Scientist: Which surface of the target does this minibinder cover?

Colleague: A mostly helical patch, with hydrophobic side chains bordered by polar and acidic ones, on a cytochrome c domain-containing protein from Alphaproteobacteria.

Scientist: Here is the target sequence: MINYKLLIILSFILFFKQLTADQNLDKGKVIAENICSVCHGVNGQANTGGNSVLVPNLTAQNEFYLIEKLKDYKSKKLEHHQMSLIADMLSVDDIKNVSKWYSSIKIEIEDIEK

And here is the 64-residue starting binder: SLERVMRFLRNNLNDEEKKEAKIKSVWAITRLMAAYDTAGDEEKAEEHRRFVKYLVSMVIKYLV

Modelled complex:
Amino acid sequence: MINYKLLIILSFILFFKQLTADQNLDKGKVIAENICSVCHGVNGQANTGGNSVLVPNLTAQNEFYLIEKLKDYKSKKLEHHQMSLIADMLSVDDIKNVSKWYSSIKIEIEDIEK
Amino acid sequence: SLERVMRFLRNNLNDEEKKEAKIKSVWAITRLMAAYDTAGDEEKAEEHRRFVKYLVSMVIKYLV
Repeated sequence: MINYKLLIILSFILFFKQLTADQNLDKGKVIAENICSVCHGVNGQANTGGNSVLVPNLTAQNEFYLIEKLKDYKSKKLEHHQMSLIADMLSVDDIKNVSKWYSSIKIEIEDIEK
Repeated sequence: SLERVMRFLRNNLNDEEKKEAKIKSVWAITRLMAAYDTAGDEEKAEEHRRFVKYLVSMVIKYLV
């Protein structure tokens, strides 16, 4: 019987063998798409399943605020069972790049009176 | 073992390849975090959380 932990380990091995070089990509967007988006969305709109209310939106958030919160998770000043683990795996450059990505998204107010 | 694989990769990948490997490893870990179903087995849920922490420790040790 195959243990799911063994399957995950085998996935890492096979995944690494298919590495390709991605050049000239926006590093902040790459981090957002590949790491953050499963919970926060690539555009910072956290509307995943039943716990979306607990995952904050990041769209157009102040860049310095995002950097400081991620650093707080990384240094363990803030603790969260998921965000602390995520921040531990991000470099300071990753933190700066992804914070720039989310903070750069523009919000426009839609006129709801017609 | 996973640690031997991770050490091999650290020793044989250039800096650009290591950065890409980190992103893909974290991609897989975040999907594992998001996909877990807690349908009533707390012992398996805790074992899952320990395994995720182990994977995170491997990424930090060898790819960060």

How do they meet?

Colleague: The binder's second helix lies across target Asn34, Ile35 and Val38 and reaches Leu85, Ile86, Met89 and Asp94. Its third helix covers target Leu85, Asp88 and Met89. All structures here are computed, and their effects on binding are predicted rather than measured. Each variant is compared with the parent, the best design up to that point.

Scientist: What does Val26→Ala do in the second helix?

Colleague: It ranks far better and becomes the parent. Alanine touches target Ile35 and Met89 just as valine does, and binder Lys22 gains a hydrogen bond to the backbone of Met89. The smaller side chain probably lets the helix settle closer.

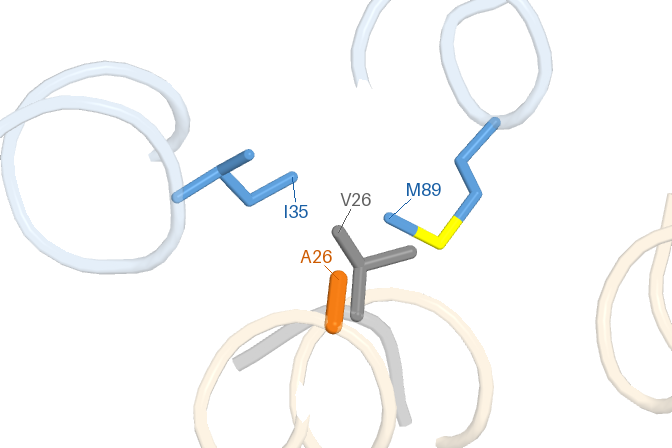
Val26→Ala beside target Ile35 and Met89, with the old side chain in gray, the new one in orange and target residues in blue. Only one of the repeated predictions is pictured each time, with dashes for its possible hydrogen bonds; the text follows the consensus of the predictions, so the two can differ.

Scientist: And Ala26→Ser + Arg31→Met + Met33→Tyr, all in that helix?

Colleague: That combination ranks far worse. In the parent, Ala26 meets target Ile35 and Met89, Arg31 meets Asn34 and Val38, and Met33 meets Leu85 and Ile86. The variant has no reliable placement on the target, and the blame cannot be assigned to any one substitution.

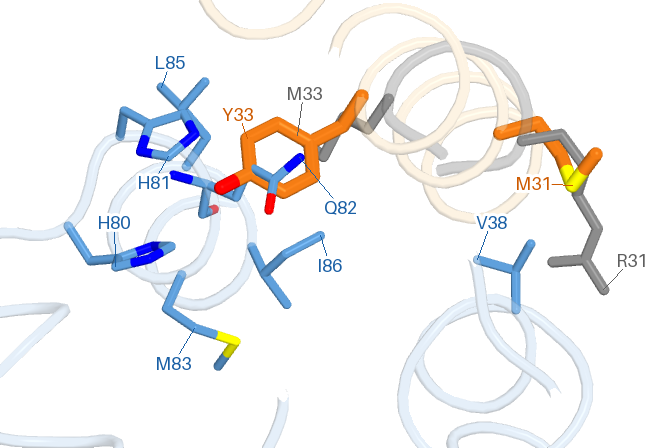
Arg31→Met + Met33→Tyr overlaid on the parent's pose, near target Val38, Gln82, Leu85 and Ile86.

Scientist: How does Thr30→Tyr fare?

Colleague: Far worse than the parent. The threonine, midway along the second helix, rests against target Ile35, whereas the tyrosine variant has no dependable docking arrangement. An aromatic ring is likely too large for this spot.

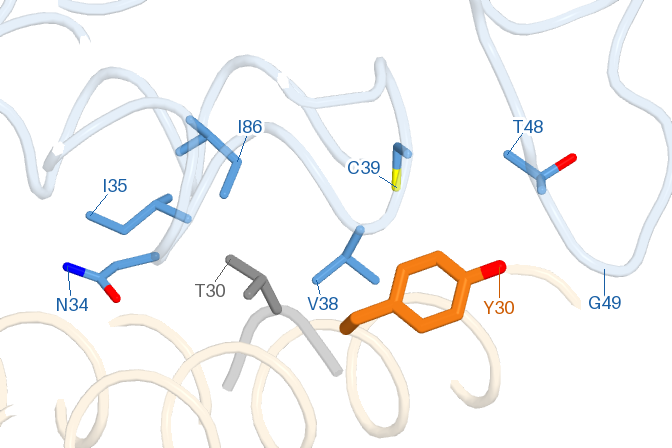
Thr30→Tyr among target Asn34, Ile35, Val38 and Ile86.

Scientist: What about Trp27→Arg, one turn earlier?

Colleague: The ranking is about level, so tryptophan stays. Either side chain lies against target Asn34. Binder Thr30 trades target Ile35 for Val38 and Ile86, while binder Lys22 and Arg31 lose their hydrogen bonds to the target backbone. Those changes may offset each other, and the ring itself seems dispensable.

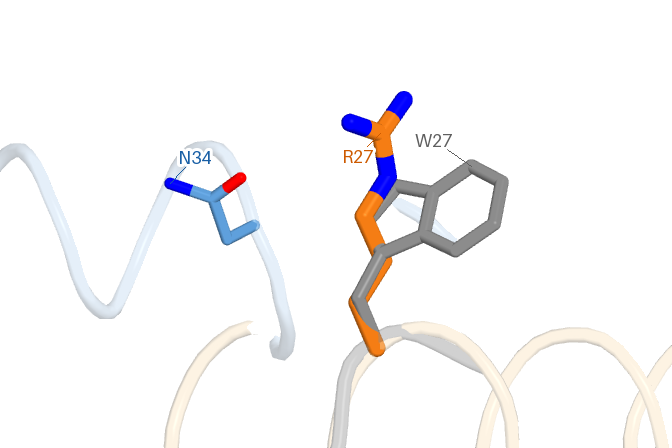
Trp27→Arg beside target Asn34, with the parent overlaid on the variant's pose.

Scientist: Take Met33→His, also in the second helix.

Colleague: It ranks far worse. Methionine nestles against target Leu85 and Ile86, and with histidine the binder's position becomes uncertain. A rigid, polar ring is presumably a poor replacement for a flexible chain that can adapt to these hydrophobic neighbors.

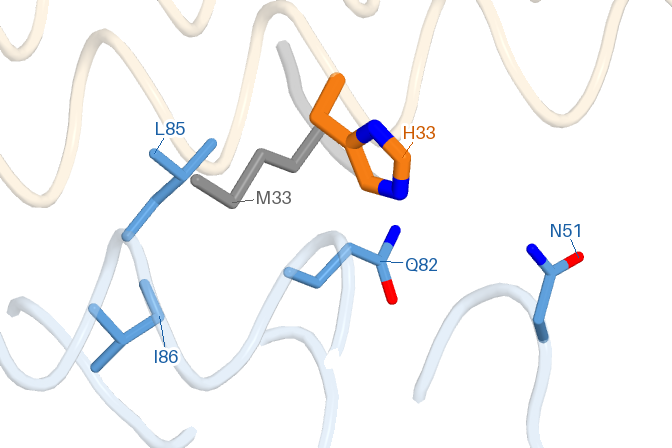
Met33→His placed on the parent's pose, with target Asn51, Gln82, Leu85 and Ile86.

Scientist: What happens with Arg31→Glu?

Colleague: This variant falls far below the parent. Arginine donates a hydrogen bond to the backbone of target Asn34 and leans on Val38. Glutamate is shorter, oppositely charged and unable to donate that bond, which may be why no convincing complex emerges.

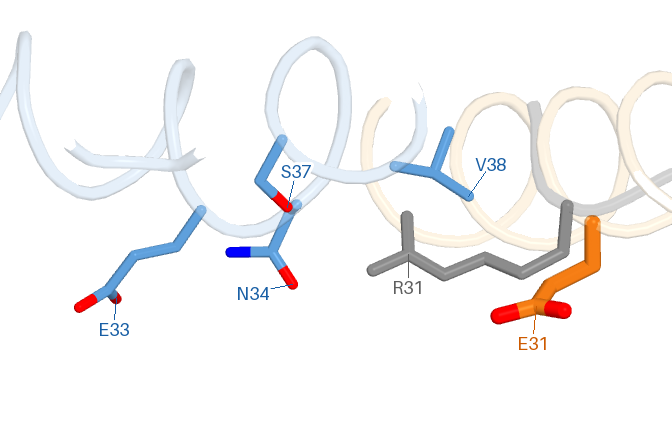
Arg31→Glu overlaid on the parent's pose, near target Glu33, Asn34, Ser37 and Val38.

Scientist: In the third helix, how does Val59→Lys compare?

Colleague: It ranks far worse. Valine is among the hydrophobic binder residues gathered around target Met89. The lysine variant cannot be placed with confidence, plausibly because covering that methionine would now mean partly burying a charge.

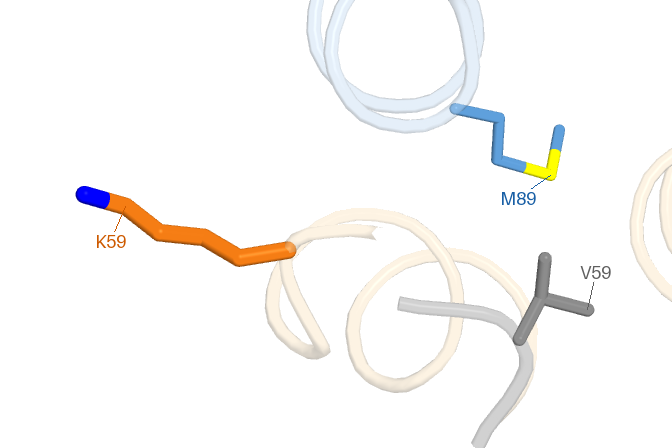
Val59→Lys set on the parent's pose, beside target Met89.

Scientist: And Val56→Phe, a turn away?

Colleague: The result is a far worse ranking. Phenylalanine keeps valine's contacts with target Leu85 and Met89 and adds Ile86, and binder Ile60 now reaches Met89. However, binder Ile29 loses Met89 and binder Met33 loses Leu85. The ring seems to gain its contact by displacing the second helix's packing.

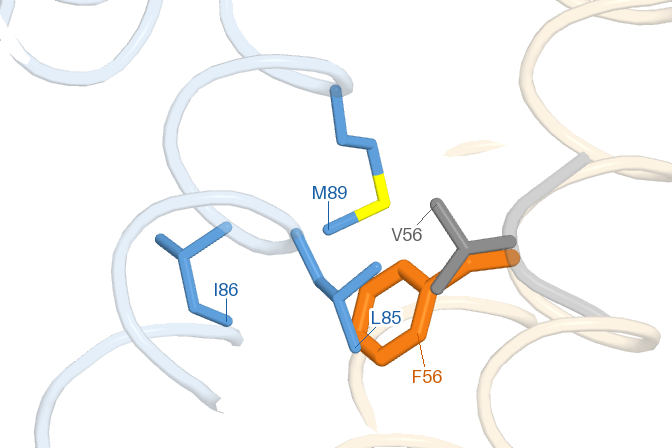
Val56→Phe with target Leu85, Ile86 and Met89.

Scientist: Back in the second helix, what does Arg31→Lys give?

Colleague: A variant that ranks worse. Lysine retains the charge and the contact with target Val38, but not the hydrogen bond to Asn34. The binder shifts: its Lys22 loses the bond to target Met89, its Ala34 leaves Val38, and its Thr30 moves from Ile35 to Val38 and Ile86. Arginine's shape and reach appear to matter beyond charge. The lost bonds cannot be the whole explanation, since Trp27→Arg loses them too.

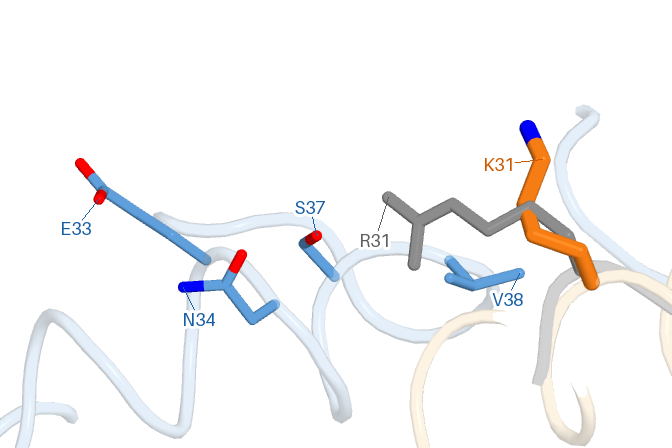
Arg31→Lys near target Glu33, Asn34, Ser37 and Val38.

Scientist: And Lys22→Arg, earlier in that helix?

Colleague: That one ranks far worse. The salt bridge to target Asp94 survives, but the hydrogen bond to the Met89 backbone goes, and binder Thr30 replaces binder Ala34 against target Val38. Arginine's broader tip may fit less well, though these contacts don't explain so large a drop.

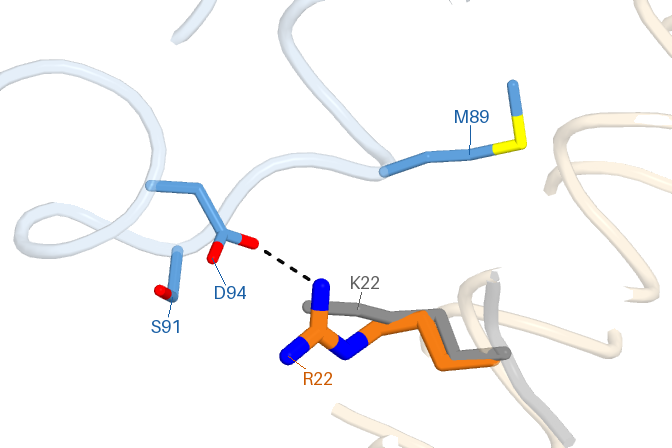
Lys22→Arg with target Met89, Ser91 and Asp94.

Scientist: Where does Met33→Trp land?

Colleague: Far below the parent. Methionine's fit against target Leu85 and Ile86 gives way to a complex with no trustworthy geometry. Taken with histidine, this suggests that the site accepts a slender, flexible chain more readily than a ring, even a hydrophobic one.

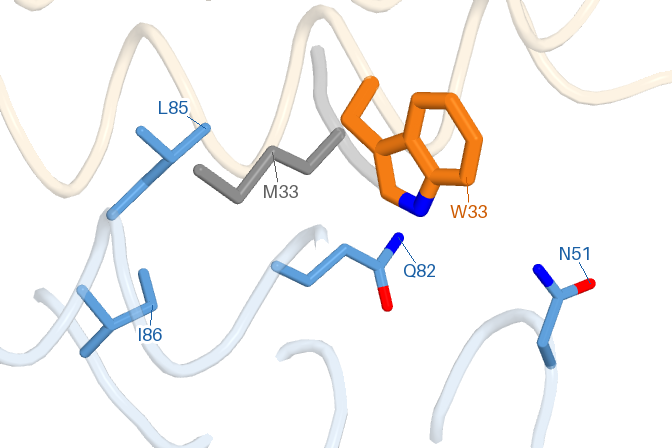
Met33→Trp overlaid on the parent's pose, among target Asn51, Gln82, Leu85 and Ile86.

Scientist: What about Val52→Leu in the third helix?

Colleague: It ranks better, so the parent now carries Ala26 and Leu52. Both valine and leucine only graze target Leu85, but binder Thr38 gains a hydrogen bond to target Asn51. The benefit may be indirect, through a small adjustment in how the binder's helices sit together.

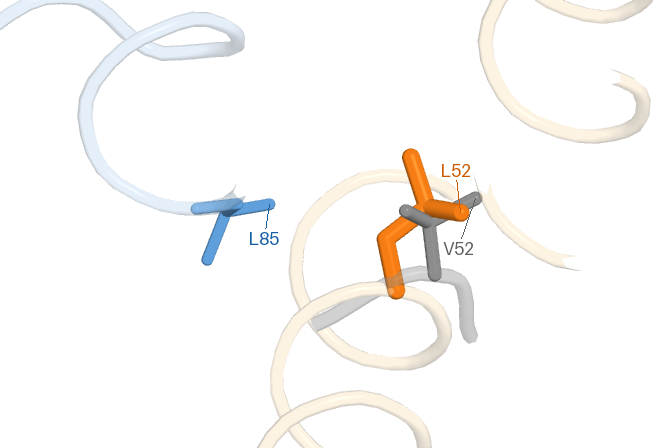
Val52→Leu beside target Leu85.

Scientist: How does Lys19→Gln + Ala34→Val + Ile60→Lys do, spanning both helices?

Colleague: Together they rank better, and all three pass into the parent. Gln19 forms a hydrogen bond to target Asp94, where lysine has no consistent contact. Val34 keeps alanine's contact with target Val38, and Lys60 lies against target Asp88 as isoleucine does while adding a salt bridge. The binder also shifts, bringing its Val64 onto target Met89 and Ser91, while its Ile23, Thr38 and Lys53 lose target Ile31, Asn51 and Leu85, respectively. Pairing with the acidic residues makes chemical sense, but no single substitution can be credited.

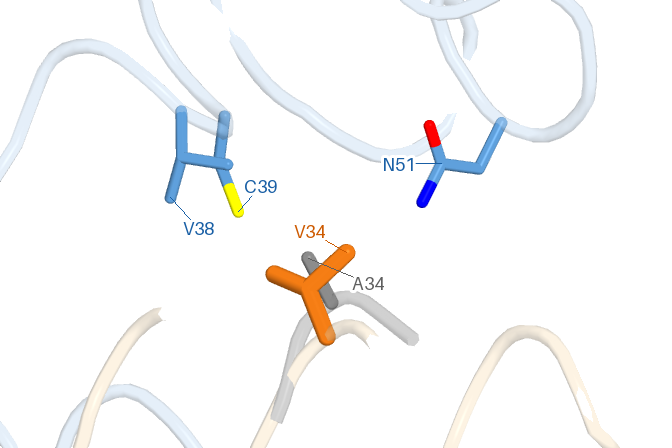
Ala34→Val near target Val38, Cys39 and Asn51.

Scientist: From that parent, what does Lys60→Arg change?

Colleague: The ranking hardly moves, and lysine is retained. Arginine still rests on target Asp88 but lacks the salt bridge. That bridge may therefore contribute little, as is common for charge pairs exposed to water.

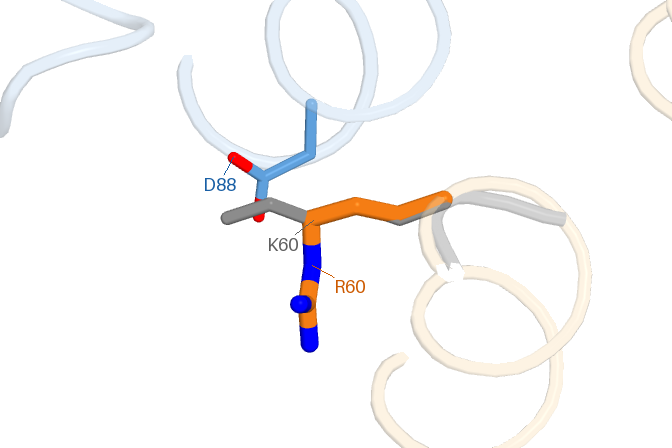
Lys60→Arg beside target Asp88.

Scientist: And Thr30→Val?

Colleague: It is roughly a tie, so threonine remains. In this parent, threonine touches target Ile35 and Ile86, whereas the similarly sized valine touches Val38. Considering tyrosine as well, compactness seems to matter more here than the hydroxyl group.

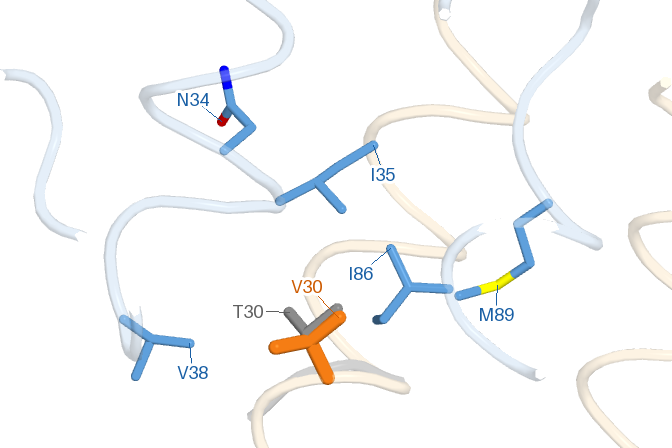
Thr30→Val among target Asn34, Ile35, Val38, Ile86 and Met89.

Scientist: How about Ile23→Arg in the second helix?

Colleague: It ranks far worse. Isoleucine sits against target Val30 and Asn34, which arginine merely brushes, and binder Gln19 loses its hydrogen bond to target Asp94. A branched hydrophobic side chain probably seats this end of the helix better than a long, charged one.

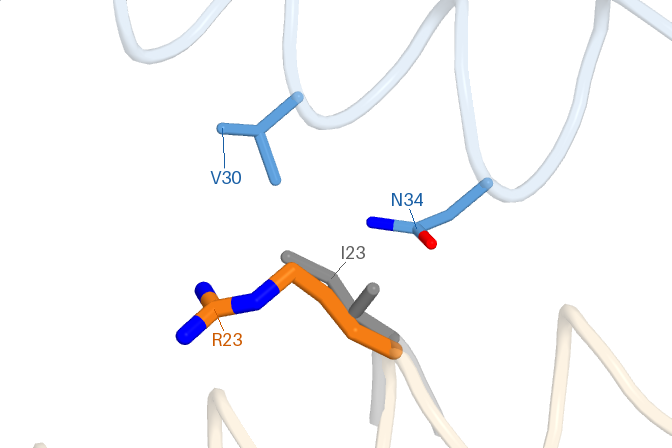
Ile23→Arg with target Val30 and Asn34.

Scientist: Toward the other end of that helix, what does Asp37→Gln do?

Colleague: It ranks about the same, leaving the parent unchanged. Aspartate is only in marginal contact with target Asn51 and Gln82, while glutamine makes a hydrogen bond to Gln82. At the rim, such a bond may do little more than replace one with water.

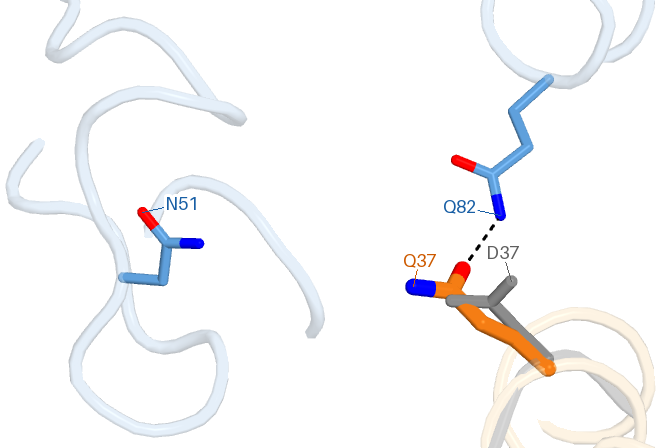
Asp37→Gln near target Asn51 and Gln82.

Scientist: And Lys22→Glu?

Colleague: The variant ranks far worse. Lysine forms a salt bridge with target Asp94, and with glutamate the binder has no well-defined position. Repulsion between the acidic groups is a likely cause, although the arginine variant indicates that positive charge alone is insufficient.

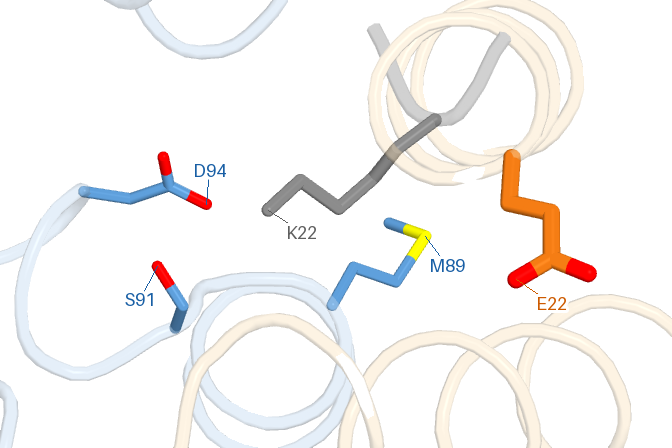
Lys22→Glu placed on the parent's pose, with target Met89, Ser91 and Asp94.

Scientist: Which design ranks best overall?

Colleague: The one carrying Lys19→Gln + Val26→Ala + Ala34→Val + Val52→Leu + Ile60→Lys. It ranks far better than the start, and its interface is predicted with confidence. Its sequence is: SLERVMRFLRNNLNDEEKQEAKIKSAWAITRLMVAYDTAGDEEKAEEHRRFLKYLVSMVKKYLV

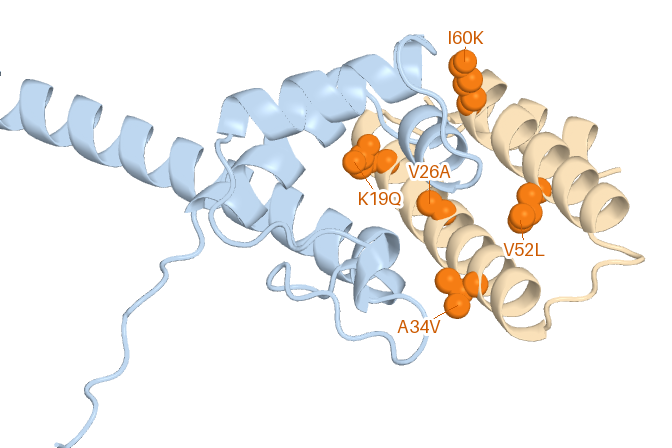
The whole final complex, with the target in pale blue, the binder in pale orange and side chains that differ from the start as orange spheres.

Scientist: So what does this target want from a binder?

Colleague: The predictions favor a close, largely hydrophobic fit over target Ile35, Leu85, Ile86 and Met89. On the binder, that means a small alanine at 26, a compact threonine or valine at 30, a flexible methionine at 33 and valines at 56 and 59. Around that center, they favor binder Ile23 against target Val30 and Asn34, binder Arg31 at the Asn34 backbone, and binder Lys22 paired with target Asp94.

Binder Leu52 appears to help indirectly, and Gln19, Val34 and Lys60 are favored as a group. There is some latitude for arginine at 27 or 60 and glutamine at 37. For predicted binding, avoid rings at 30, 33 and 56, long charged side chains at 23 and 59, and replacements for Lys22 or Arg31 that either reverse the charge or swap one basic residue for the other.